Side-chain preferences of a nanobody against ribosomal protein bL21

The nanobody covered a patch of β-strands and adjoining loops on large ribosomal subunit protein bL21, where exposed hydrophobic side chains lay among acidic and basic ones. All structures were computed, and every shift in binding reflects a model's assessment of the interface rather than a measurement.

Target sequence: MFAVIKTGGKQYRVKENDVIFIELLEGKSGEPVFFNEVLMAGKGDDVETGKPDLKKVVEGTIVSQEKGPKLVIQKFRRRKNSKTRTGHRQLITKVRITAIKDA

Starting nanobody: EVQLVESGGGLVQPGRSLTLSCAASGFTVSDYVVGWYRQAPGKQRELVAAIFRSYIKYIDSVRGRFTISRDNAKNSIYLQMNSLRPEDTALYYCARVRSHSSYDTGRTYWGQGTQVTVSS

Computed backbone of the complex, before any changes:
């Protein structure tokens, strides 16, 4: 069985035991998380879609809070021959999907 | 403004019962995953029970003894705690659990907590 969840403005196609990286959620490793916006669910060729969502919830467990890829910004505008680099990494949440349930 | 106000805690003997109440404002409880957490001295805060529509989850240590419920007309949730044990002693929090559907906050909202003490 798979589901399509919407969280952090993005969609994820998931099944039990998948690991996904999502927009930061508050919480510590081992804490449960719940995804209550489920757009689609299916098994094999049988697919349900909701309007606006299905009556389902997807359970997960927080694995870790991590930093995303480092972004480097190069500034040319201030000085013609100088370069300034700034690193920035956004926090993301690693989640293991544990169940897809009716809600 | 999101607010959650717990009540109903107290000191009770082992084997007795308590009912906790949580009045919510600033949001509709039926639209979110809501529930109860507890924090015992020296331990991390842990989920006890959560409810969303017809979905209900309990941790194993309270299954069969605790019952979560929701009253949509009063915008409230409840925790009926039966067969209380000394290890249930904790500060109990009502929460709107982080579970975004329409925006990206990643945030749980907490009440102030109500103390439950189970002791002879």
């Amino acid at each position: 069985m798979f589901a399509v969840i919407k969280t952090g403005g993005k969609q994820y196609r998931v099944k039990e035991n998948d690991v996904i990286f999502i927009e930061l959620l508050e919480g510590k490793s081992g804490e449960p998380v719940f995804f209550n916006e489920v757009l689609m669910a299916g098994k094999g060729d049988d697919v349900e879609t909701g309007k606006p969502d299905l009556k389902k919830v997807v359970e997960g467990t927080i694995v870790s809070q991590e930093k995303g890829p480092k972004l480097v910004i190069q500034k040319f505008r201030r000085r013609k021959n100088s370069k300034t680099r700034t690193g920035h990494r956004q926090l993301i949440t690693k989640v293991r999907i544990t169940a897809i349930k009716d809600a | 403004e999101v607010q959650l106000v717990e009540s109903g805690g107290g000191l009770v003997q082992p084997g007795r019962s308590l009912t906790l109440s949580c009045a919510a404002s600033g949001f509709t409880v039926s639209d979110y995953v809501v529930g109860w957490y507890r924090q015992a001295p020296g331990k991390q805060r842990e989920l006890v029970a959560a409810i969303f529509r017809s979905y209900i989850k309990y941790i194993d240590s309270v299954r069969g003894r605790f019952t979560i419920s929701r009253d949509n007309a009063k915008n409230s949730i409840y925790l009926q705690m039966n067969s209380l044990r000394p290890e249930d002693t904790a500060l109990y929090y009502c929460a709107r659990v982080r579970s975004h559907s329409s925006y990206d906050t990643g945030r749980t909202y907490w009440g102030q907590g109500t103390q439950v003490t189970v002791s002879s």

Residues are numbered sequentially along each chain, not by an antibody scheme. At the outset, target Phe34 was surrounded by the binder's Val33 in CDR1, Leu47 in the framework, Ala50, Tyr55 and Lys57 in CDR2, and Val97 in CDR3.

1. The first round made F52N in CDR2, replacing a ring that rested against target Asn36 and Ala103. The variant was predicted to bind far more loosely than the starting design. No reliable pose emerged, but a small polar amide probably could not replace the ring's packing surface.

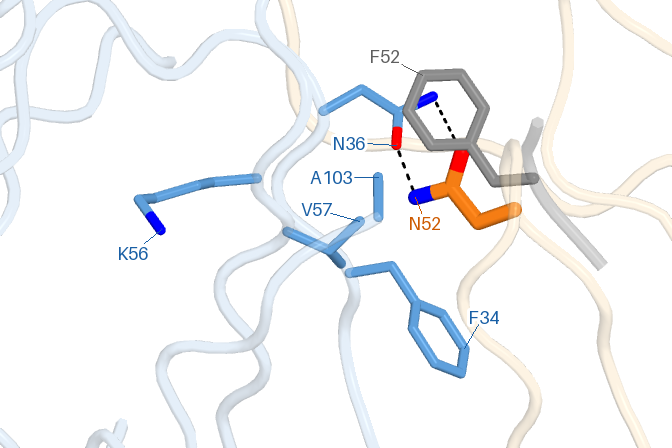
F52N beside target Phe34, Asn36, Val57 and Ala103, with the old side chain gray, the new one orange and target residues blue. In every panel, a dashed line is a polar contact in that particular model; only those that persist from model to model count as bonds in the text.

2. D104I replaced a CDR3 aspartate that had no persistent contact with the target. The result was a weaker predicted binder. Isoleucine found no lasting partner either, and binder Arg98 lost its bonds to target Glu26 and Glu31, suggesting an indirect effect on the loop's shape.

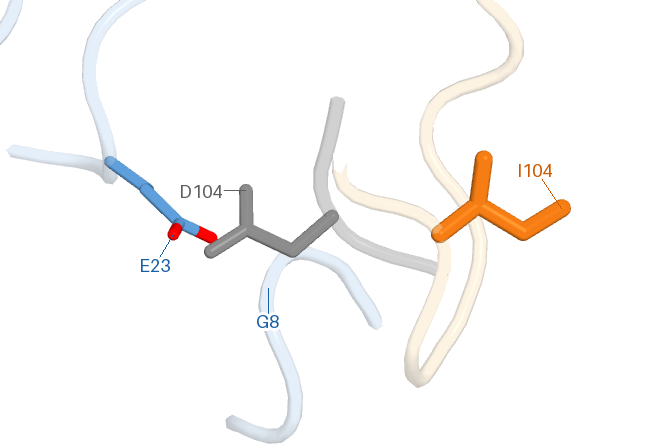
D104I, with target Gly8 and Glu23.

3. S102N lengthened a CDR3 side chain that only grazed target Glu37. Predicted binding worsened. The asparagine lay against target Lys6 and hydrogen-bonded to Glu37 through both backbone and side chain, so its contacts did not explain the decline.

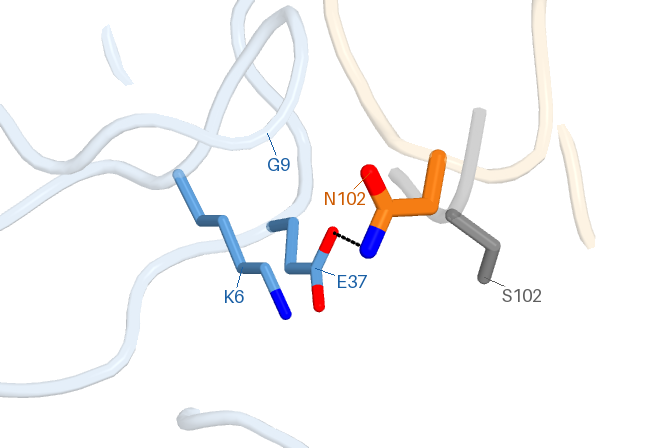
S102N, with target Lys6, Gly9 and Glu37.

4. S99T added a methyl group to a CDR3 serine that hydrogen-bonded to target Asn36. This variant was modelled to bind better and became the working design. Threonine kept that bond, packed against target Phe34 and Asn36, and bonded through its backbone to target Thr7. The methyl probably supplied packing without sacrificing the hydroxyl.

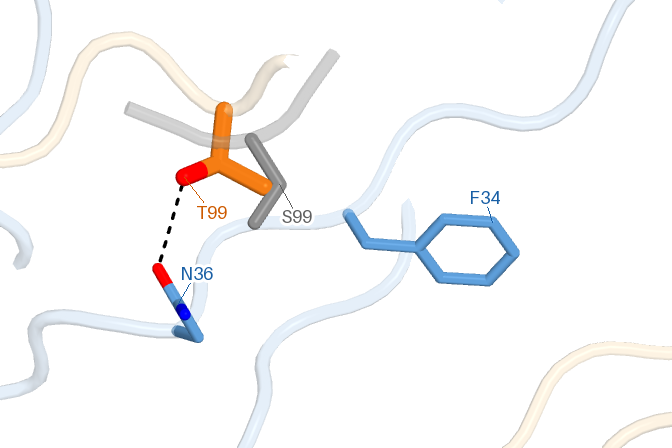
S99T, with target Phe34 and Asn36.

5. F52Y and Y55V were made together in CDR2. Phe52 had touched target Asn36 and Ala103, while Tyr55 spanned target Phe34, Val57, Glu59, Lys101 and Ala103 and hydrogen-bonded to Glu59. The variant was predicted to bind less tightly than the working design. Tyr52 additionally reached target Phe34 and Val57, but these were the only partners Val55 retained. Losing the long tyrosine was a plausible cause, though neither change was isolated.

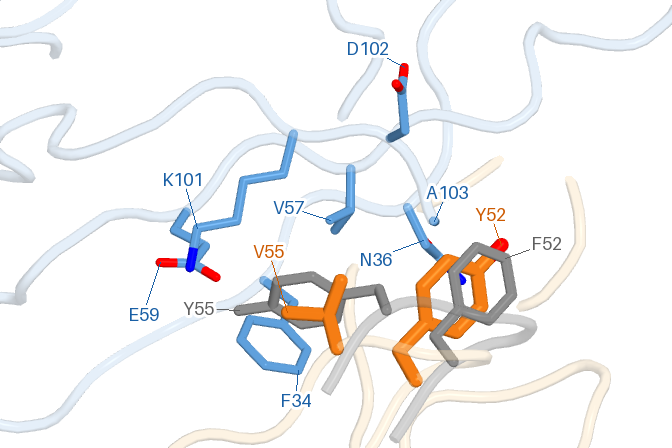
Y55V and F52Y, with target Phe34, Asn36, Val57 and Glu59.

6. S54G and Y55V removed a CDR2 serine that brushed target Ala103 and the tyrosine lying across target Phe34 and Glu59. The pair made a much weaker binder in the model. Gly54 had no stable contact, and Val55 touched target Phe34, Val57, Glu59 and Lys101 without the hydrogen bond. Glycine's flexibility may have compounded the loss of the ring.

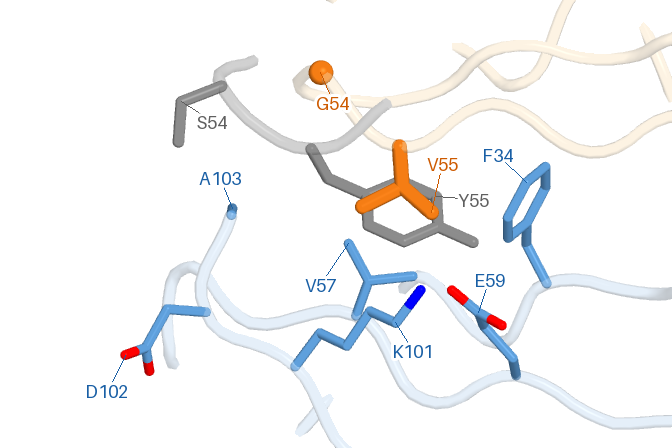
Y55V and S54G, with target Phe34, Glu59, Lys101 and Ala103.

7. Y55L and T99W replaced that same tyrosine and the threonine engaging target Thr7, Phe34 and Asn36. The variant was expected to bind far more loosely, and it could not be placed on the target with confidence. Tryptophan may have been too bulky, and leucine had no hydroxyl to offer target Glu59, but their effects could not be separated.

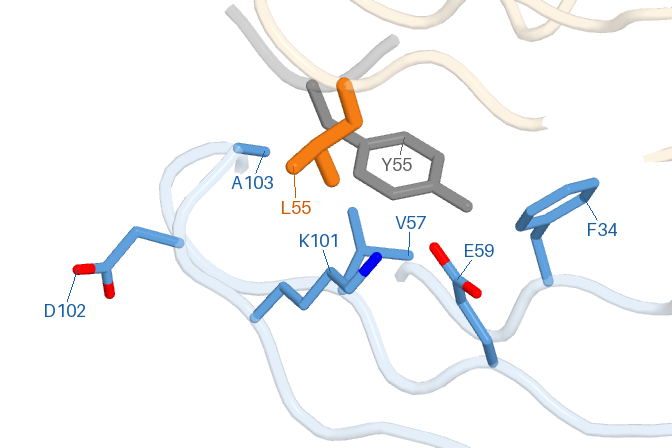
Y55L, with target Phe34, Val57, Glu59 and Lys101.

8. R98T shortened a CDR3 arginine that leaned on target Leu25. It gave a stronger predicted binder and joined S99T in the working design. Thr98 scarcely reached Leu25, and binder His100 lost contact with target Thr7, leaving the gain unexplained by contacts. The arginine's salt bridge to target Glu31 had disappeared in round 4, so its long, flexible chain may have become dispensable.

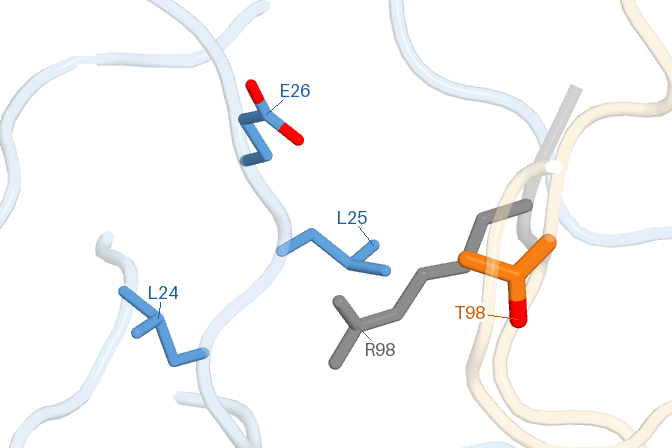
R98T, with target Leu24, Leu25 and Glu26.

9. T99E put an acid in place of the threonine, which now packed against target Phe34, Phe35 and Asn36 and bonded to Thr7 and Asn36. Computed binding worsened sharply. Of those contacts, glutamate kept only Phe35, and it lay close to target Glu37. Charge repulsion and lost hydrogen bonds probably both contributed.

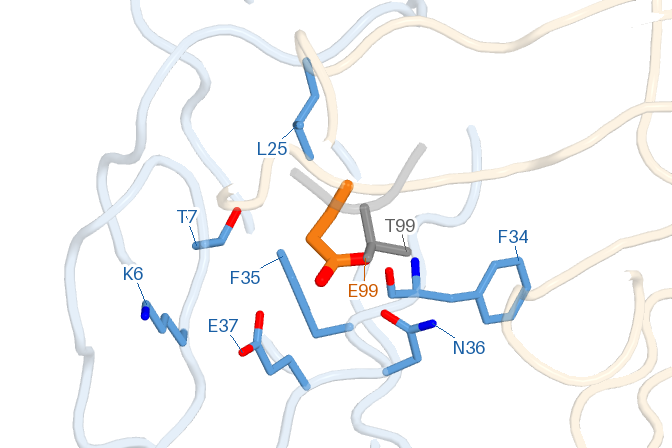
T99E, with target Thr7, Phe34, Phe35, Asn36 and Glu37.

10. R53S trimmed a CDR2 arginine that lay against target Lys55 and Ala103. This variant was modelled to bind worse. Serine reached only Ala103, and binder Thr99 lost its hydrogen bonds to target Thr7 and Asn36. A larger side chain here may have helped to seat the binder.

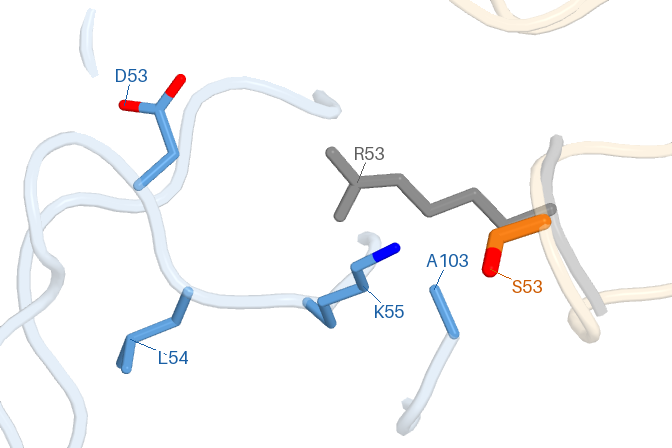
R53S, with target Asp53, Lys55 and Ala103.

11. R53Y exchanged the same arginine, beside target Lys55 and Ala103, for an aromatic residue. The variant was predicted to bind about as tightly as the working design, which kept arginine. Tyrosine preserved both contacts. Taken with the serine result, this suggested that reach mattered more than positive charge.

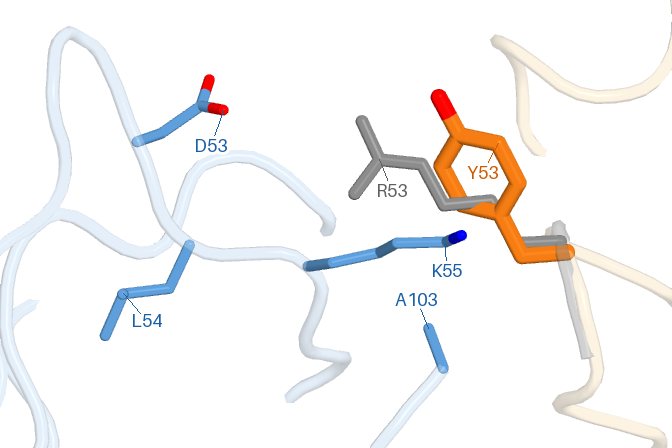
R53Y, with target Asp53, Lys55 and Ala103.

12. S101H enlarged a CDR3 serine that sat against target Glu37. The change produced a weaker binder in the model. Histidine made no consistent contact, and binder Thr99 lost its hold on target Asn36, as though the ring had displaced the loop.

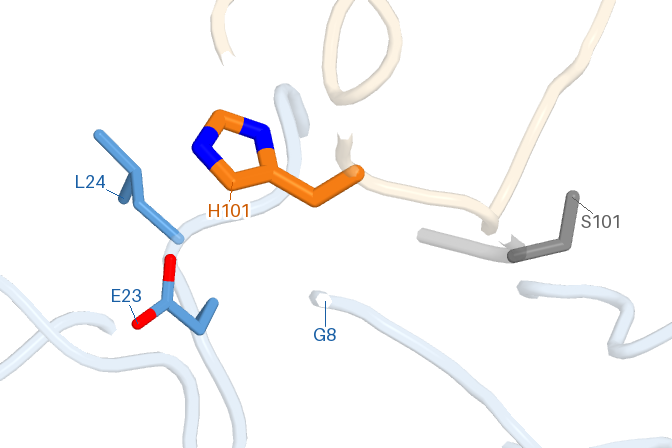
S101H, with the old binder laid onto the new pose beside target Gly8, Glu23 and Leu24.

13. F52Y was combined with H100V in CDR3. Phe52 had contacted target Asn36 and Ala103, while His100 touched target Glu23 and Leu25, bonded to the Leu24 backbone, and paired its own backbone with that of Gly8. Predicted binding was far looser. Tyr52 added target Val57, and Val100 settled against target Thr7, Leu25 and Phe35 with neither hydrogen bond. The β-branched valine may have disfavored the backbone shape needed to meet Gly8.

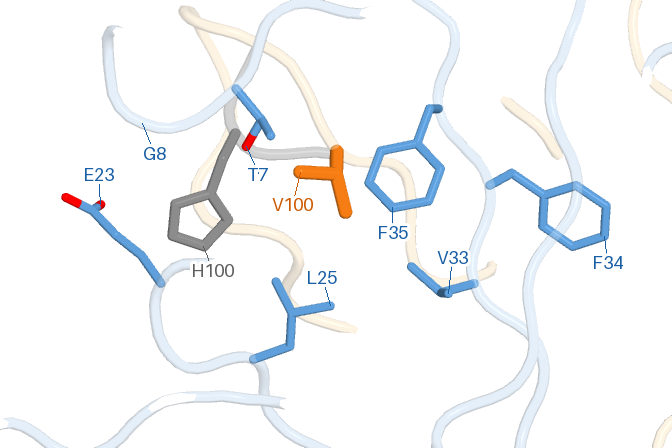
H100V, with target Thr7, Gly8, Leu25 and Phe35.

14. S101R placed a long, basic side chain where serine had met target Glu37. The result was a weaker predicted binder. Arginine formed a salt bridge with target Asp53, but binder Leu47 left target Phe34, and binder Thr99 lost its bond to target Thr7. As with histidine, bulk here seemed to unsettle other contacts.

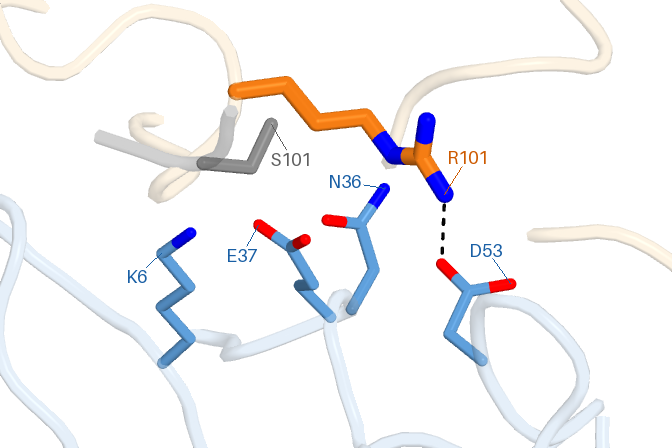
S101R, with target Asn36, Glu37 and Asp53.

15. F52Y was paired with H100G, altering the ring beside target Asn36 and Ala103 and removing the side chain that met target Glu23, Leu24 and Leu25. Predicted binding improved, and both changes entered the working design. Tyr52 kept the phenylalanine's contacts, Gly100 kept the backbone bond to target Gly8, and binder Thr108 gained a hydrogen bond to target Glu26. This variant differed from that of round 13 only at position 100, where glycine was favored over valine, perhaps for its backbone freedom. The contribution of F52Y itself remained unknown.

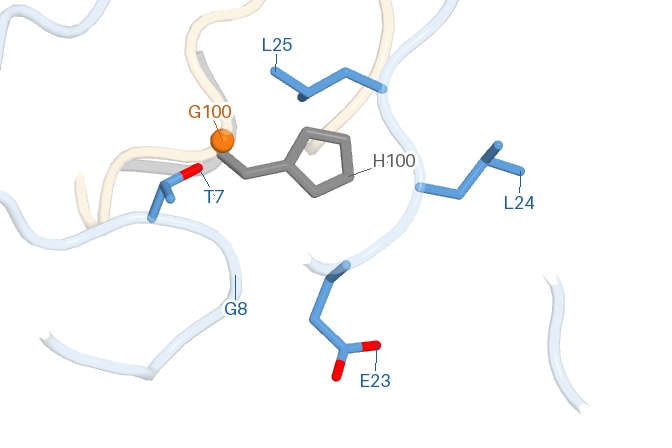
H100G, with target Gly8, Glu23, Leu24 and Leu25.

16. Y52V substituted a short, branched side chain for the tyrosine on target Asn36 and Ala103. This variant was modelled to bind worse. Valine lost both partners and touched target Val57 instead, while the bond from binder Thr108 to target Glu26 disappeared. Together with F52N, this pointed to a preference for an aromatic ring.

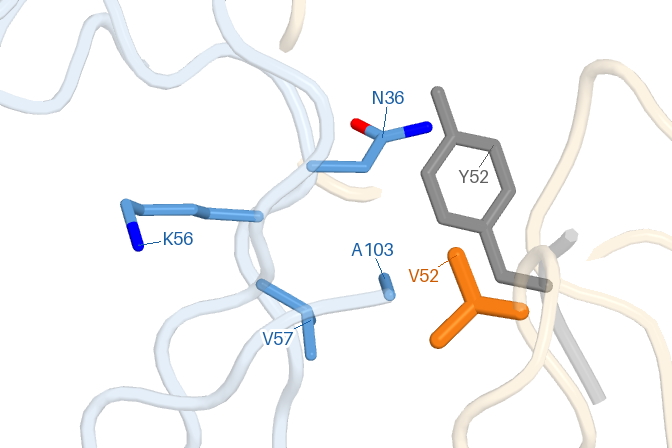
Y52V, with target Asn36, Val57 and Ala103.

The best design carried F52Y, R98T, S99T and H100G. It was predicted to bind far better than the starting nanobody, and its interface was modelled with confidence.

Final sequence: EVQLVESGGGLVQPGRSLTLSCAASGFTVSDYVVGWYRQAPGKQRELVAAIYRSYIKYIDSVRGRFTISRDNAKNSIYLQMNSLRPEDTALYYCARVTTGSSYDTGRTYWGQGTQVTVSS

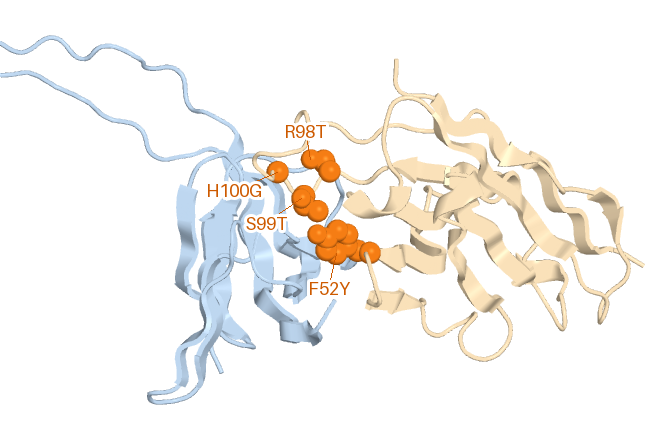
The whole final complex, with the target pale blue, the binder pale orange and side chains that differ from the start as orange spheres.

Overall, the predictions favored a binder that enclosed target Phe34 with Val33, Leu47, Ala50, Tyr55, Lys57 and Thr99. In CDR2 they favored an aromatic ring at position 52 and a large side chain, arginine or tyrosine, at 53. Binder Tyr55 and Lys57 held target Glu59 by a hydrogen bond and a salt bridge, respectively. Every variant lacking that tyrosine fared worse, although each carried a second change.

In CDR3 the predictions favored compact residues: threonine at 98, threonine at 99 to combine packing with a hydrogen bond to target Asn36, glycine at 100 against the backbone of target Gly8, and serines at 101 and 102 beside target Glu37. They argued against small side chains at binder positions 52 and 53, an acid at 99, valine at 100, bulk at 101, and isoleucine in place of Asp104, even though that residue had no steady contact with the target.